# Nanobody variants against an HPP family protein from Alcanivoracaceae

Target sequence: MKRIPAISALMTPFPWHLEASGTVAQARTLMMRQGIHHLPVTDSEHQVIGLVTLAALPDTPDALVDWVETVPCVDAHMRADQVLEMMAESHQSVVVIVHHDRLAGIFTWTDVCERFADHLREPFLPPDGDDAA

Starting nanobody, numbered sequentially along the chain: QVQLQESGGGLVQAGGSLRLSCAASGTIDSIAYAGWYRQAPGKEREFVATIGRDGDTLYADSVKGRFTISRDNAKNTVYLQMNSLKPEDTAVYYCAVDLNEEDDNPVFAPYWGQGTQVTVSS

Predicted structure:
């Protein structure tokens, strides 16, 4: 029997994030210093507004809010396979995980790759074989 | 500099209760989100519960109805009341917070505690 966890079990919890009152410069500095490529952005009540991606942010004095992109948000209880399927179908490399619109985590294709690499290294468990016909 | 200290772990018989505490100290303006995660030997770190600024909570299905997260903002402390404990709850429990260190800084940073062992004997 397959065990399919909720996305909350796989996500990066408590990601670095910035309030929309910040600037592009603050976001770029934070992302470069911490080695992160995606930064969730929240309002003053910590509800998710969207995301900024380091590669898309110019070196500018602009307010951060002008550069926030809409991002897929999924509920923390959503099954991980459904999230993966949605990401693949929509060509999304990142989703923000929420509960009642509050930031709960982030999940990226880097996370998928790391988890799959870990899966391939498990010497004690067979691959999921339901489709091995 | 912010530090988290977990306490309240230990050995308990199945069906028993424990209350974990996580005290945050250092330069802290506000805690936006706090939570508990756990890691059993040979397993990945697992979400347990979170609590937001307004008291809204999120629980893993495996602990819903048995565990209660709460916070005391005056003490910068987060609690996990664990009731009806099962051997499957045996793990190192980690506190985590997402906080702002200064009142005019838009950056929220994650901090993690060092962990406290909970062992539930059958």
């Amino acid at each position: 029997m397959k065990r399919i966890p909720a996305i909350s079990a796989l996500m990066t919890p408590f990601p670095w994030h910035l309030e929309a009152s910040g600037t592009v410069a603050q976001a770029r500095t934070l992302m470069m210093r911490q080695g992160i490529h995606h930064l969730p952005v929240t309002d003053s009540e910590h509800q998710v507004i969207g995301l900024v991606t380091l590669a898309a942010l110019p070196d500018t004095p602009d307010a951060l809010v002008d550069w926030v992109e809409t991002v897929p948000c999924v509920d923390a209880h959503m099954r991980a396979d459904q999230v993966l399927e949605m990401m693949a179908e929509s060509h999304q490399s990142v989703v923000v995980i929420v509960h009642h619109d509050r930031l709960a985590g982030i999940f990226t294709w880097t996370d998928v790759c790391e988890r799959f690499a870990d899966h391939l290294r498990e010497p004690f468990l067979p691959p999921d074989g339901d489709d091995a016909a | 500099q912010v530090q988290l200290q977990e306490s309240g772990g230990g050995l308990v018989q199945a069906g028993g209760s424990l209350r974990l505490s996580c005290a945050a100290s250092g330069t802290i303006d506000s805690i936006a989100y706090a939570g508990w995660y756990r890691q059993a030997p040979g397993k990945e770190r697992e979400f347990v519960a979170t609590i937001g600024r307004d008291g809204d909570t999120l629980y893993a299905d495996s602990v819903k109805g048995r565990f209660t997260i709460s916070r005391d903002n005056a003490k910068n402390t987060v609690y996990l009341q664990m009731n009806s404990l099962k051997p499957e709850d045996t793990a190192v429990y980690y506190c985590a917070v997402d906080l702002n260190e200064e009142d005019d800084n838009p950056v929220f940073a994650p901090y993690w505690g060092q962990g406290t062992q909970v062992t539930v004997s059958s």

All structures and outcomes below are computational predictions from a structural model, plausible but not measured by experiment.

## 1. L58→V and F108→Y

Swapping L58→V in CDR2 and F108→Y in CDR3 gave a mutant that ranked worse than the starting nanobody, which remained the template. V58 still touched target H99, while Y108 kept its predecessor's contacts with target H17 and E19 and added a hydrogen bond to E19. The contacts did not explain the decline.

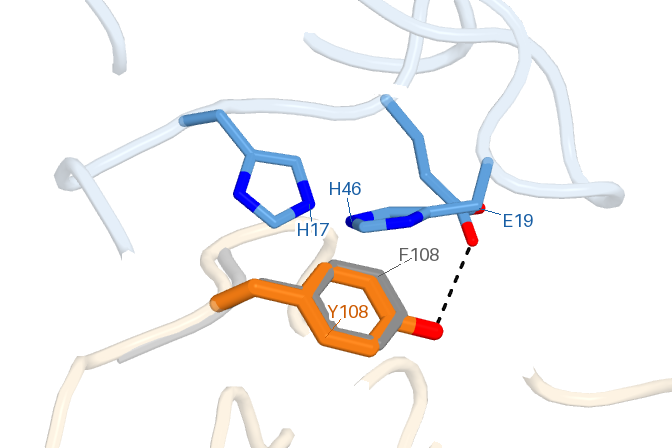
F108→Y, with the old side chain in gray, the new one in orange, and target H17, E19 and H46 in blue. Here and below, any dashes link polar atoms that lie close in one sampled model; the description keeps to bonds found in a majority of the models.

## 2. L58→S and F108→L

The combination of L58→S and F108→L ranked worse and was dropped. The small, polar S58 only grazed target H99, whereas L108 still met target H17 and E19. Binder R53 gained a salt bridge to E19, but binder A32 left target H46. Reduced nonpolar coverage may have been the cost.

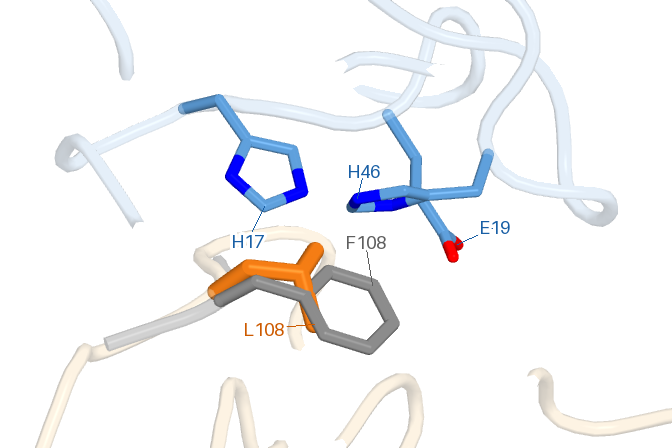
F108→L beside target H17, E19 and H46.

## 3. N100→K

With N100→K in CDR3, the mutant ranked better and became the template. Asparagine had made no lasting contact with the target. The longer, positively charged lysine formed a salt bridge with target E19, the likely source of the gain.

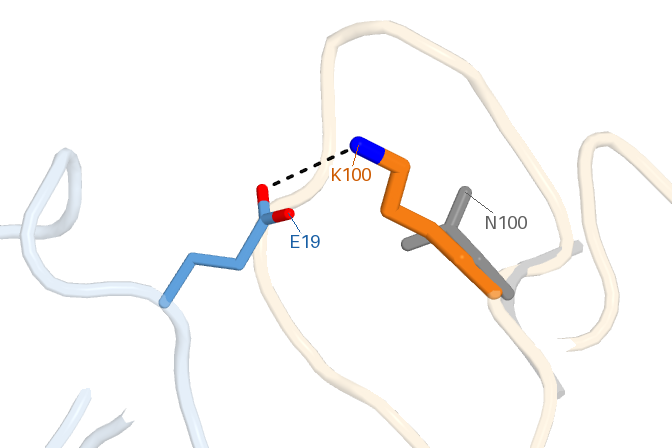
N100→K with target E19.

## 4. G35→Y

The CDR1 swap G35→Y ranked far worse and was discarded. Glycine had lightly brushed target F14, and with tyrosine the model could not place the nanobody reliably. There was probably no room for a ring at this position.

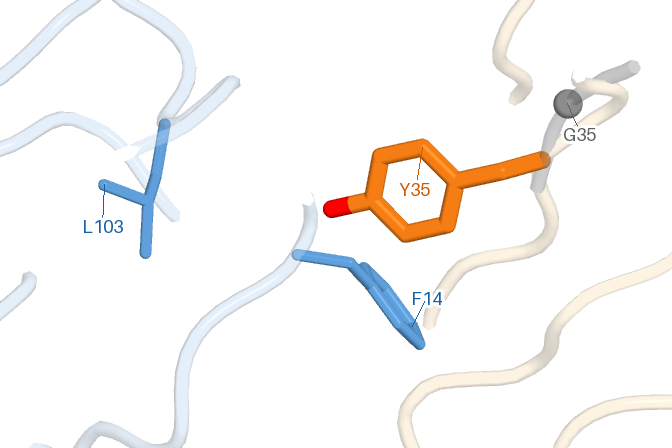
G35→Y near target F14 and L103.

## 5. I51→D and P106→K

Pairing I51→D in CDR2 with P106→K in CDR3 left the ranking about level, so the template stood. Neither residue at 51 engaged the target consistently. K106 lost proline's contact with target Q26 and gained a hydrogen bond to target S21. It retained the backbone hydrogen bond with target E19, which requires no particular side chain.

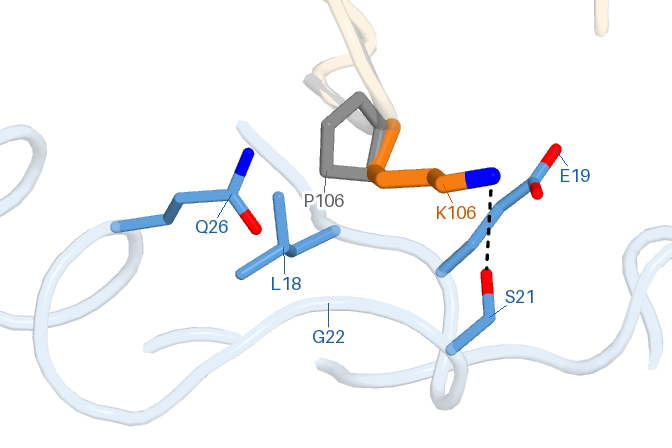
P106→K among target L18, E19, S21, G22 and Q26.

## 6. G52→Y

The mutant carrying G52→Y in CDR2 ranked better and replaced the template. Glycine had scarcely reached target R102. Tyrosine lay against target H99 and R102 and hydrogen-bonded to the backbone of target L103. Aromatic rings pair well with histidine and arginine, and this one probably filled an empty space beside them.

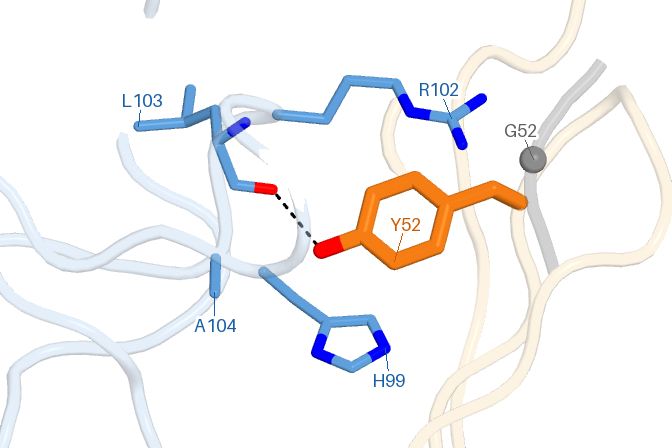
G52→Y with target H99, R102, L103 and A104.

## 7. Y52→E and D98→W

Together, Y52→E in CDR2 and D98→W in CDR3 ranked far worse, and neither was kept. E52 gave up target H99 and L103 and hydrogen-bonded to target H46. W98 spread across target F14, P15, H17, H46 and L103 but lacked aspartate's hydrogen bond to H17. Losing the ring at 52, crowding at 98, or both could have outweighed the new contacts.

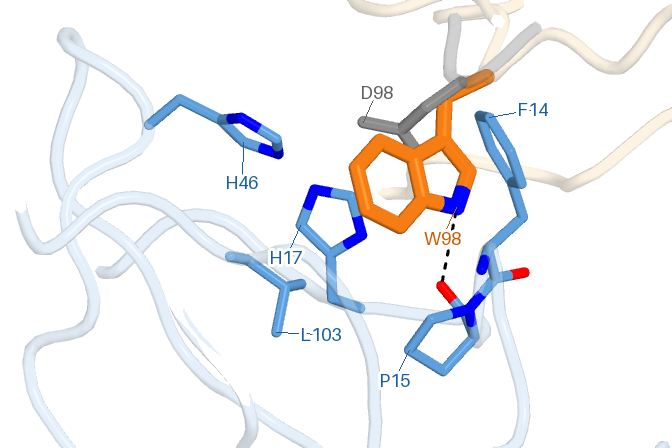
D98→W among target F14, P15, H17, H46 and L103.

## 8. D54→L and F108→L

A mutant with D54→L in CDR2 and F108→L in CDR3 ranked worse and was set aside. The uncharged L54 could not maintain the salt bridge to target R102. L108 lost the backbone hydrogen bond with target H17 and the ring's contacts with target H17, E19 and H46. Either loss could have accounted for the result.

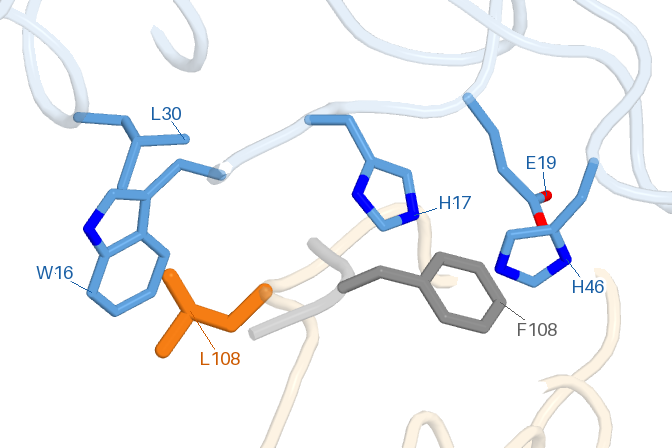
F108→L near target W16, H17, E19, L30 and H46.

## 9. K100→L and P110→W

The CDR3 swaps K100→L and P110→W ranked about the same as the template, which was retained. L100 forfeited the salt bridge to target E19. W110 kept proline's contacts with target F14 and W16 and added a hydrogen bond to the backbone of target P15. A gain at one position may have offset a loss at the other.

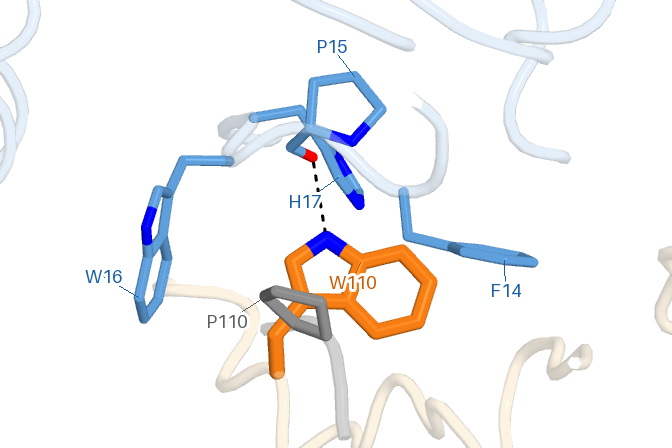
P110→W beside target F14, P15, W16 and H17.

## 10. P106→Q

On its own, P106→Q made little difference to the ranking and was not adopted. Glutamine preserved the CDR3 contacts with target L18, E19 and G22, including the backbone bond to E19, and now met target Q26 through a hydrogen bond. Proline's rigid ring appeared dispensable.

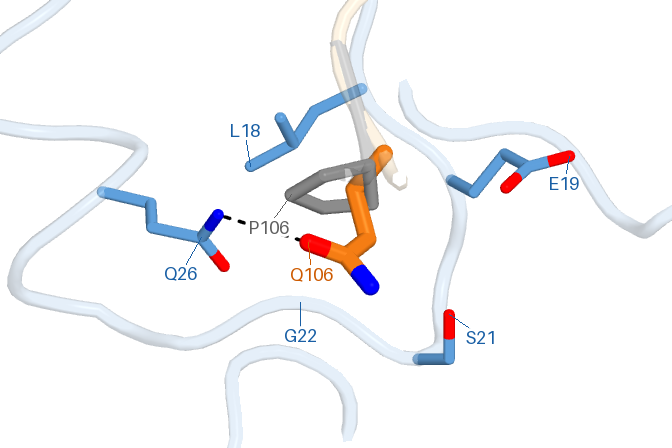
P106→Q with target L18, E19, S21, G22 and Q26.

## 11. D54→S and D56→E

Combining D54→S and D56→E in CDR2 produced a mutant that ranked worse and went no further. E56 retained the hydrogen bond to target H100 and the salt bridge to target R102, but the neutral S54 hardly reached R102. As in mutant 8, the missing charge at 54 was a plausible cause, although it was never removed alone.

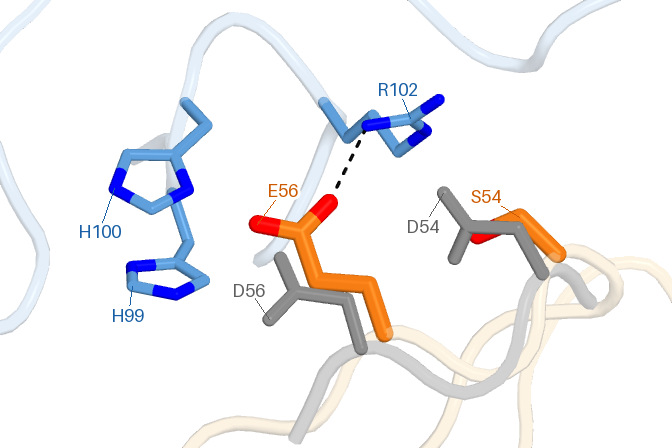
D54→S and D56→E near target H99, H100 and R102.

## 12. Y33→R

The ranking held roughly steady with Y33→R in CDR1, and the template kept tyrosine. Arginine stayed against target F14 and traded contacts with target L103 and A104 for one with target H46 and a hydrogen bond to the backbone of target P13. Its long side chain seemed an adequate substitute for the ring, even though binder Y37 lost touch with P13 and F14.

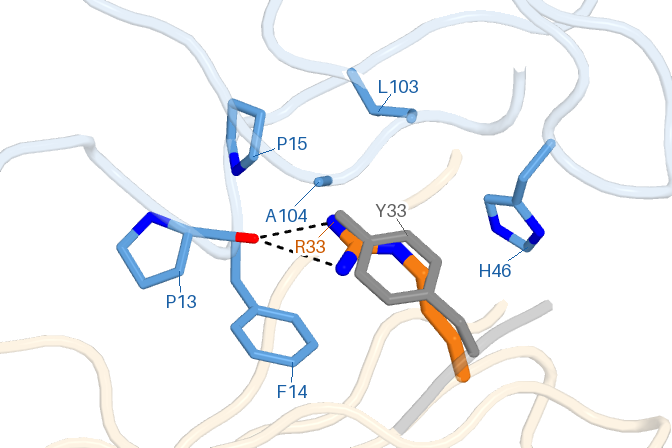
Y33→R among target P13, F14, P15, H46, L103 and A104.

## 13. V107→F

V107→F in CDR3 ranked about even with the template and was not carried forward. Valine had rested on a hydrophobic patch formed by target W16, L18 and L30. Phenylalanine covered the leucines but not W16, so the extra bulk brought no evident advantage.

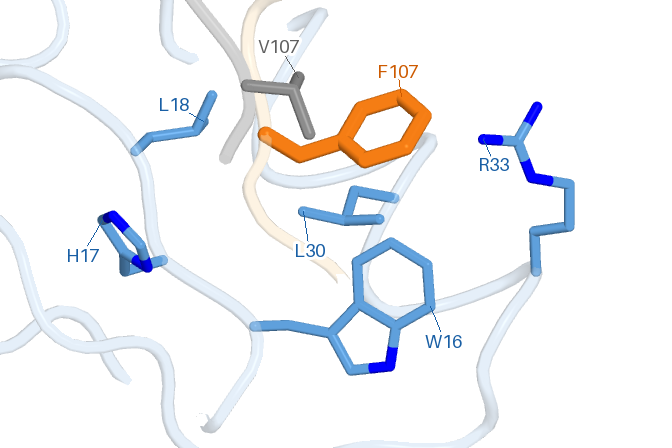
V107→F beside target W16, H17, L18, L30 and R33.

## 14. A32→I

Introducing A32→I in CDR1 made the mutant rank far worse, and alanine was retained. Both residues touched target H46, and the only contact lost was the packing between binder D98 and target H17. The branched side chain may have strained a tight site, but the contacts alone did not explain so large a drop.

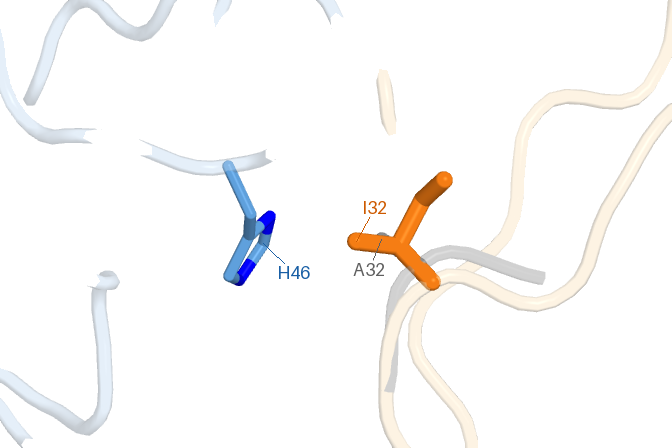
A32→I next to target H46.

## 15. V107→I

The conservative swap V107→I ranked much like the template, which stayed in place. Isoleucine reproduced valine's contacts with target W16, L18 and L30, suggesting that valine already covered this nonpolar patch adequately.

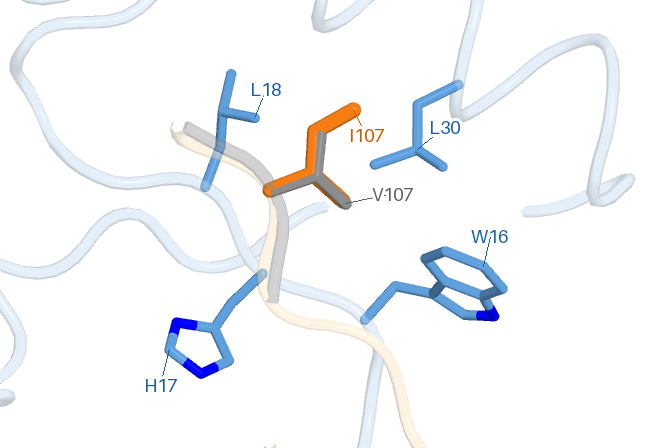
V107→I with target W16, H17, L18 and L30.

## 16. Y52→F and F108→W

With Y52→F in CDR2 and F108→W in CDR3, the mutant ranked better and became the template. F52 remained against target H99 and R102 without the hydrogen bond to target L103, implying that the ring mattered more than the hydroxyl. W108 kept the contacts with target H17, E19 and H46 and added a hydrogen bond to E19. Y108 had also bonded to E19 in mutant 1, which ranked worse, so that bond did not guarantee a gain. Neither swap could be credited individually.

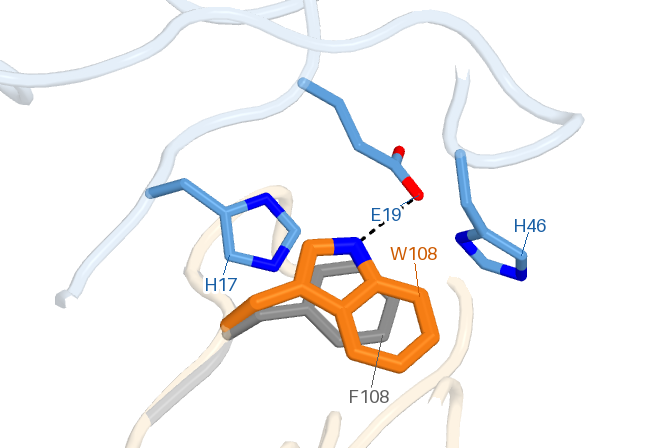
F108→W beside target H17, E19 and H46.

## 17. G35→V and P106→V

The pair G35→V in CDR1 and P106→V in CDR3 ranked far worse and was rejected. V35 pressed against target F14, while the binder's framework residues Y37 and W112 lost contact with it. V106 kept the backbone bond to target E19 but no longer reached target Q26. Since position 106 had tolerated other swaps and G35→Y had fared badly alone, crowding at 35 was the likelier cause.

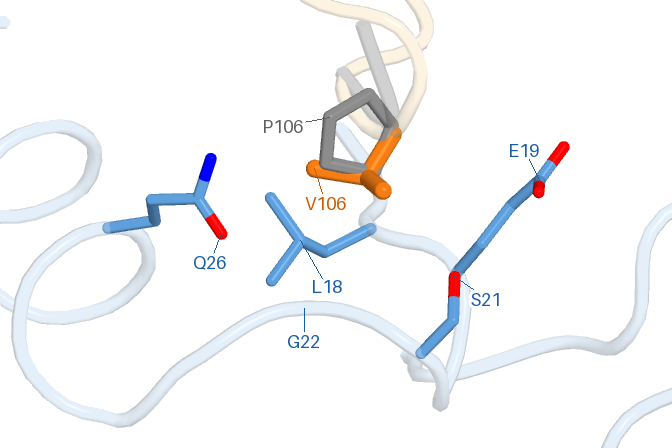
P106→V among target L18, E19, S21, G22 and Q26.

## 18. L58→I

L58→I in CDR2 left the ranking essentially unchanged, and the template kept leucine. The similarly sized isoleucine still touched target H77 and H99, and losing the contact with target A76 had no clear cost.

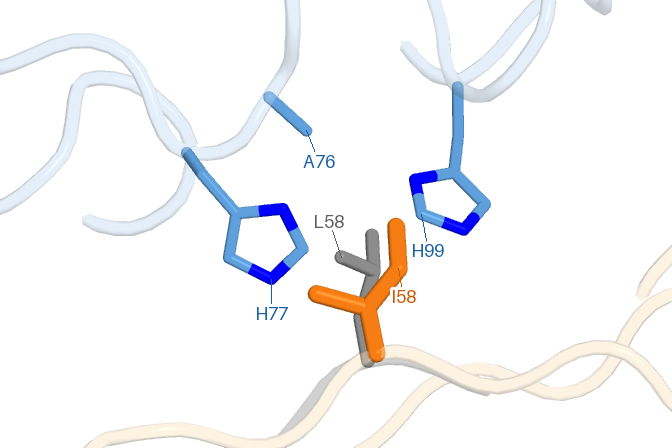
L58→I near target A76, H77 and H99.

## Final design and the target's preferences

The best design overall was mutant 16, which carried G52→F, N100→K and F108→W relative to the start. It ranked far better than the starting nanobody, and its interface was predicted with confidence.

Final sequence: QVQLQESGGGLVQAGGSLRLSCAASGTIDSIAYAGWYRQAPGKEREFVATIFRDGDTLYADSVKGRFTISRDNAKNTVYLQMNSLKPEDTAVYYCAVDLKEEDDNPVWAPYWGQGTQVTVSS

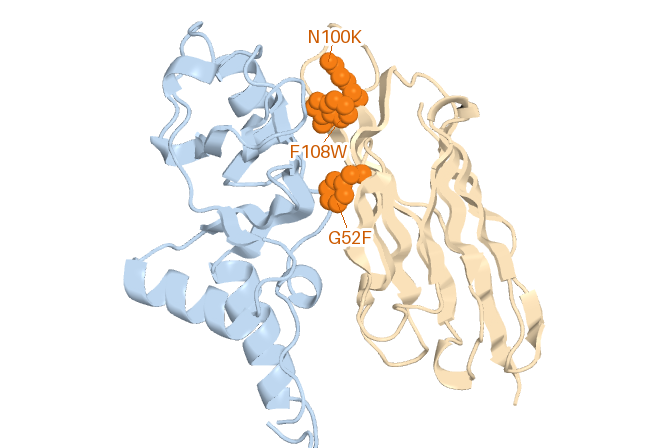
The final complex, with the target in pale blue, the nanobody in pale orange and the side chains that differ from the start as orange spheres.

The predictions favored a binder that enclosed target F14, here with Y33, Y37, A96, D98, P110 and W112. Along target H17 to E19, they favored backbone hydrogen bonds from binder positions 106 and 108, a large aromatic side chain at 108, and a lysine at 100 to pair with E19. Valine, isoleucine and phenylalanine served about equally at 107 on the target's hydrophobic patch. Around target H99 and R102, the preferred arrangement was an aromatic ring at binder position 52, aspartate at 54 with another at 56, and leucine or isoleucine at 58. Binder positions 33 and 106 accepted quite different side chains, though without improvement.

The clearest thing to avoid was added bulk at binder positions 32 and 35, where alanine and glycine were favored. Mutants that removed the charge at 54, shortened 58, put leucine at 108, or combined glutamate at 52 with tryptophan at 98 also ranked worse, although each of these changes was tested only alongside another swap.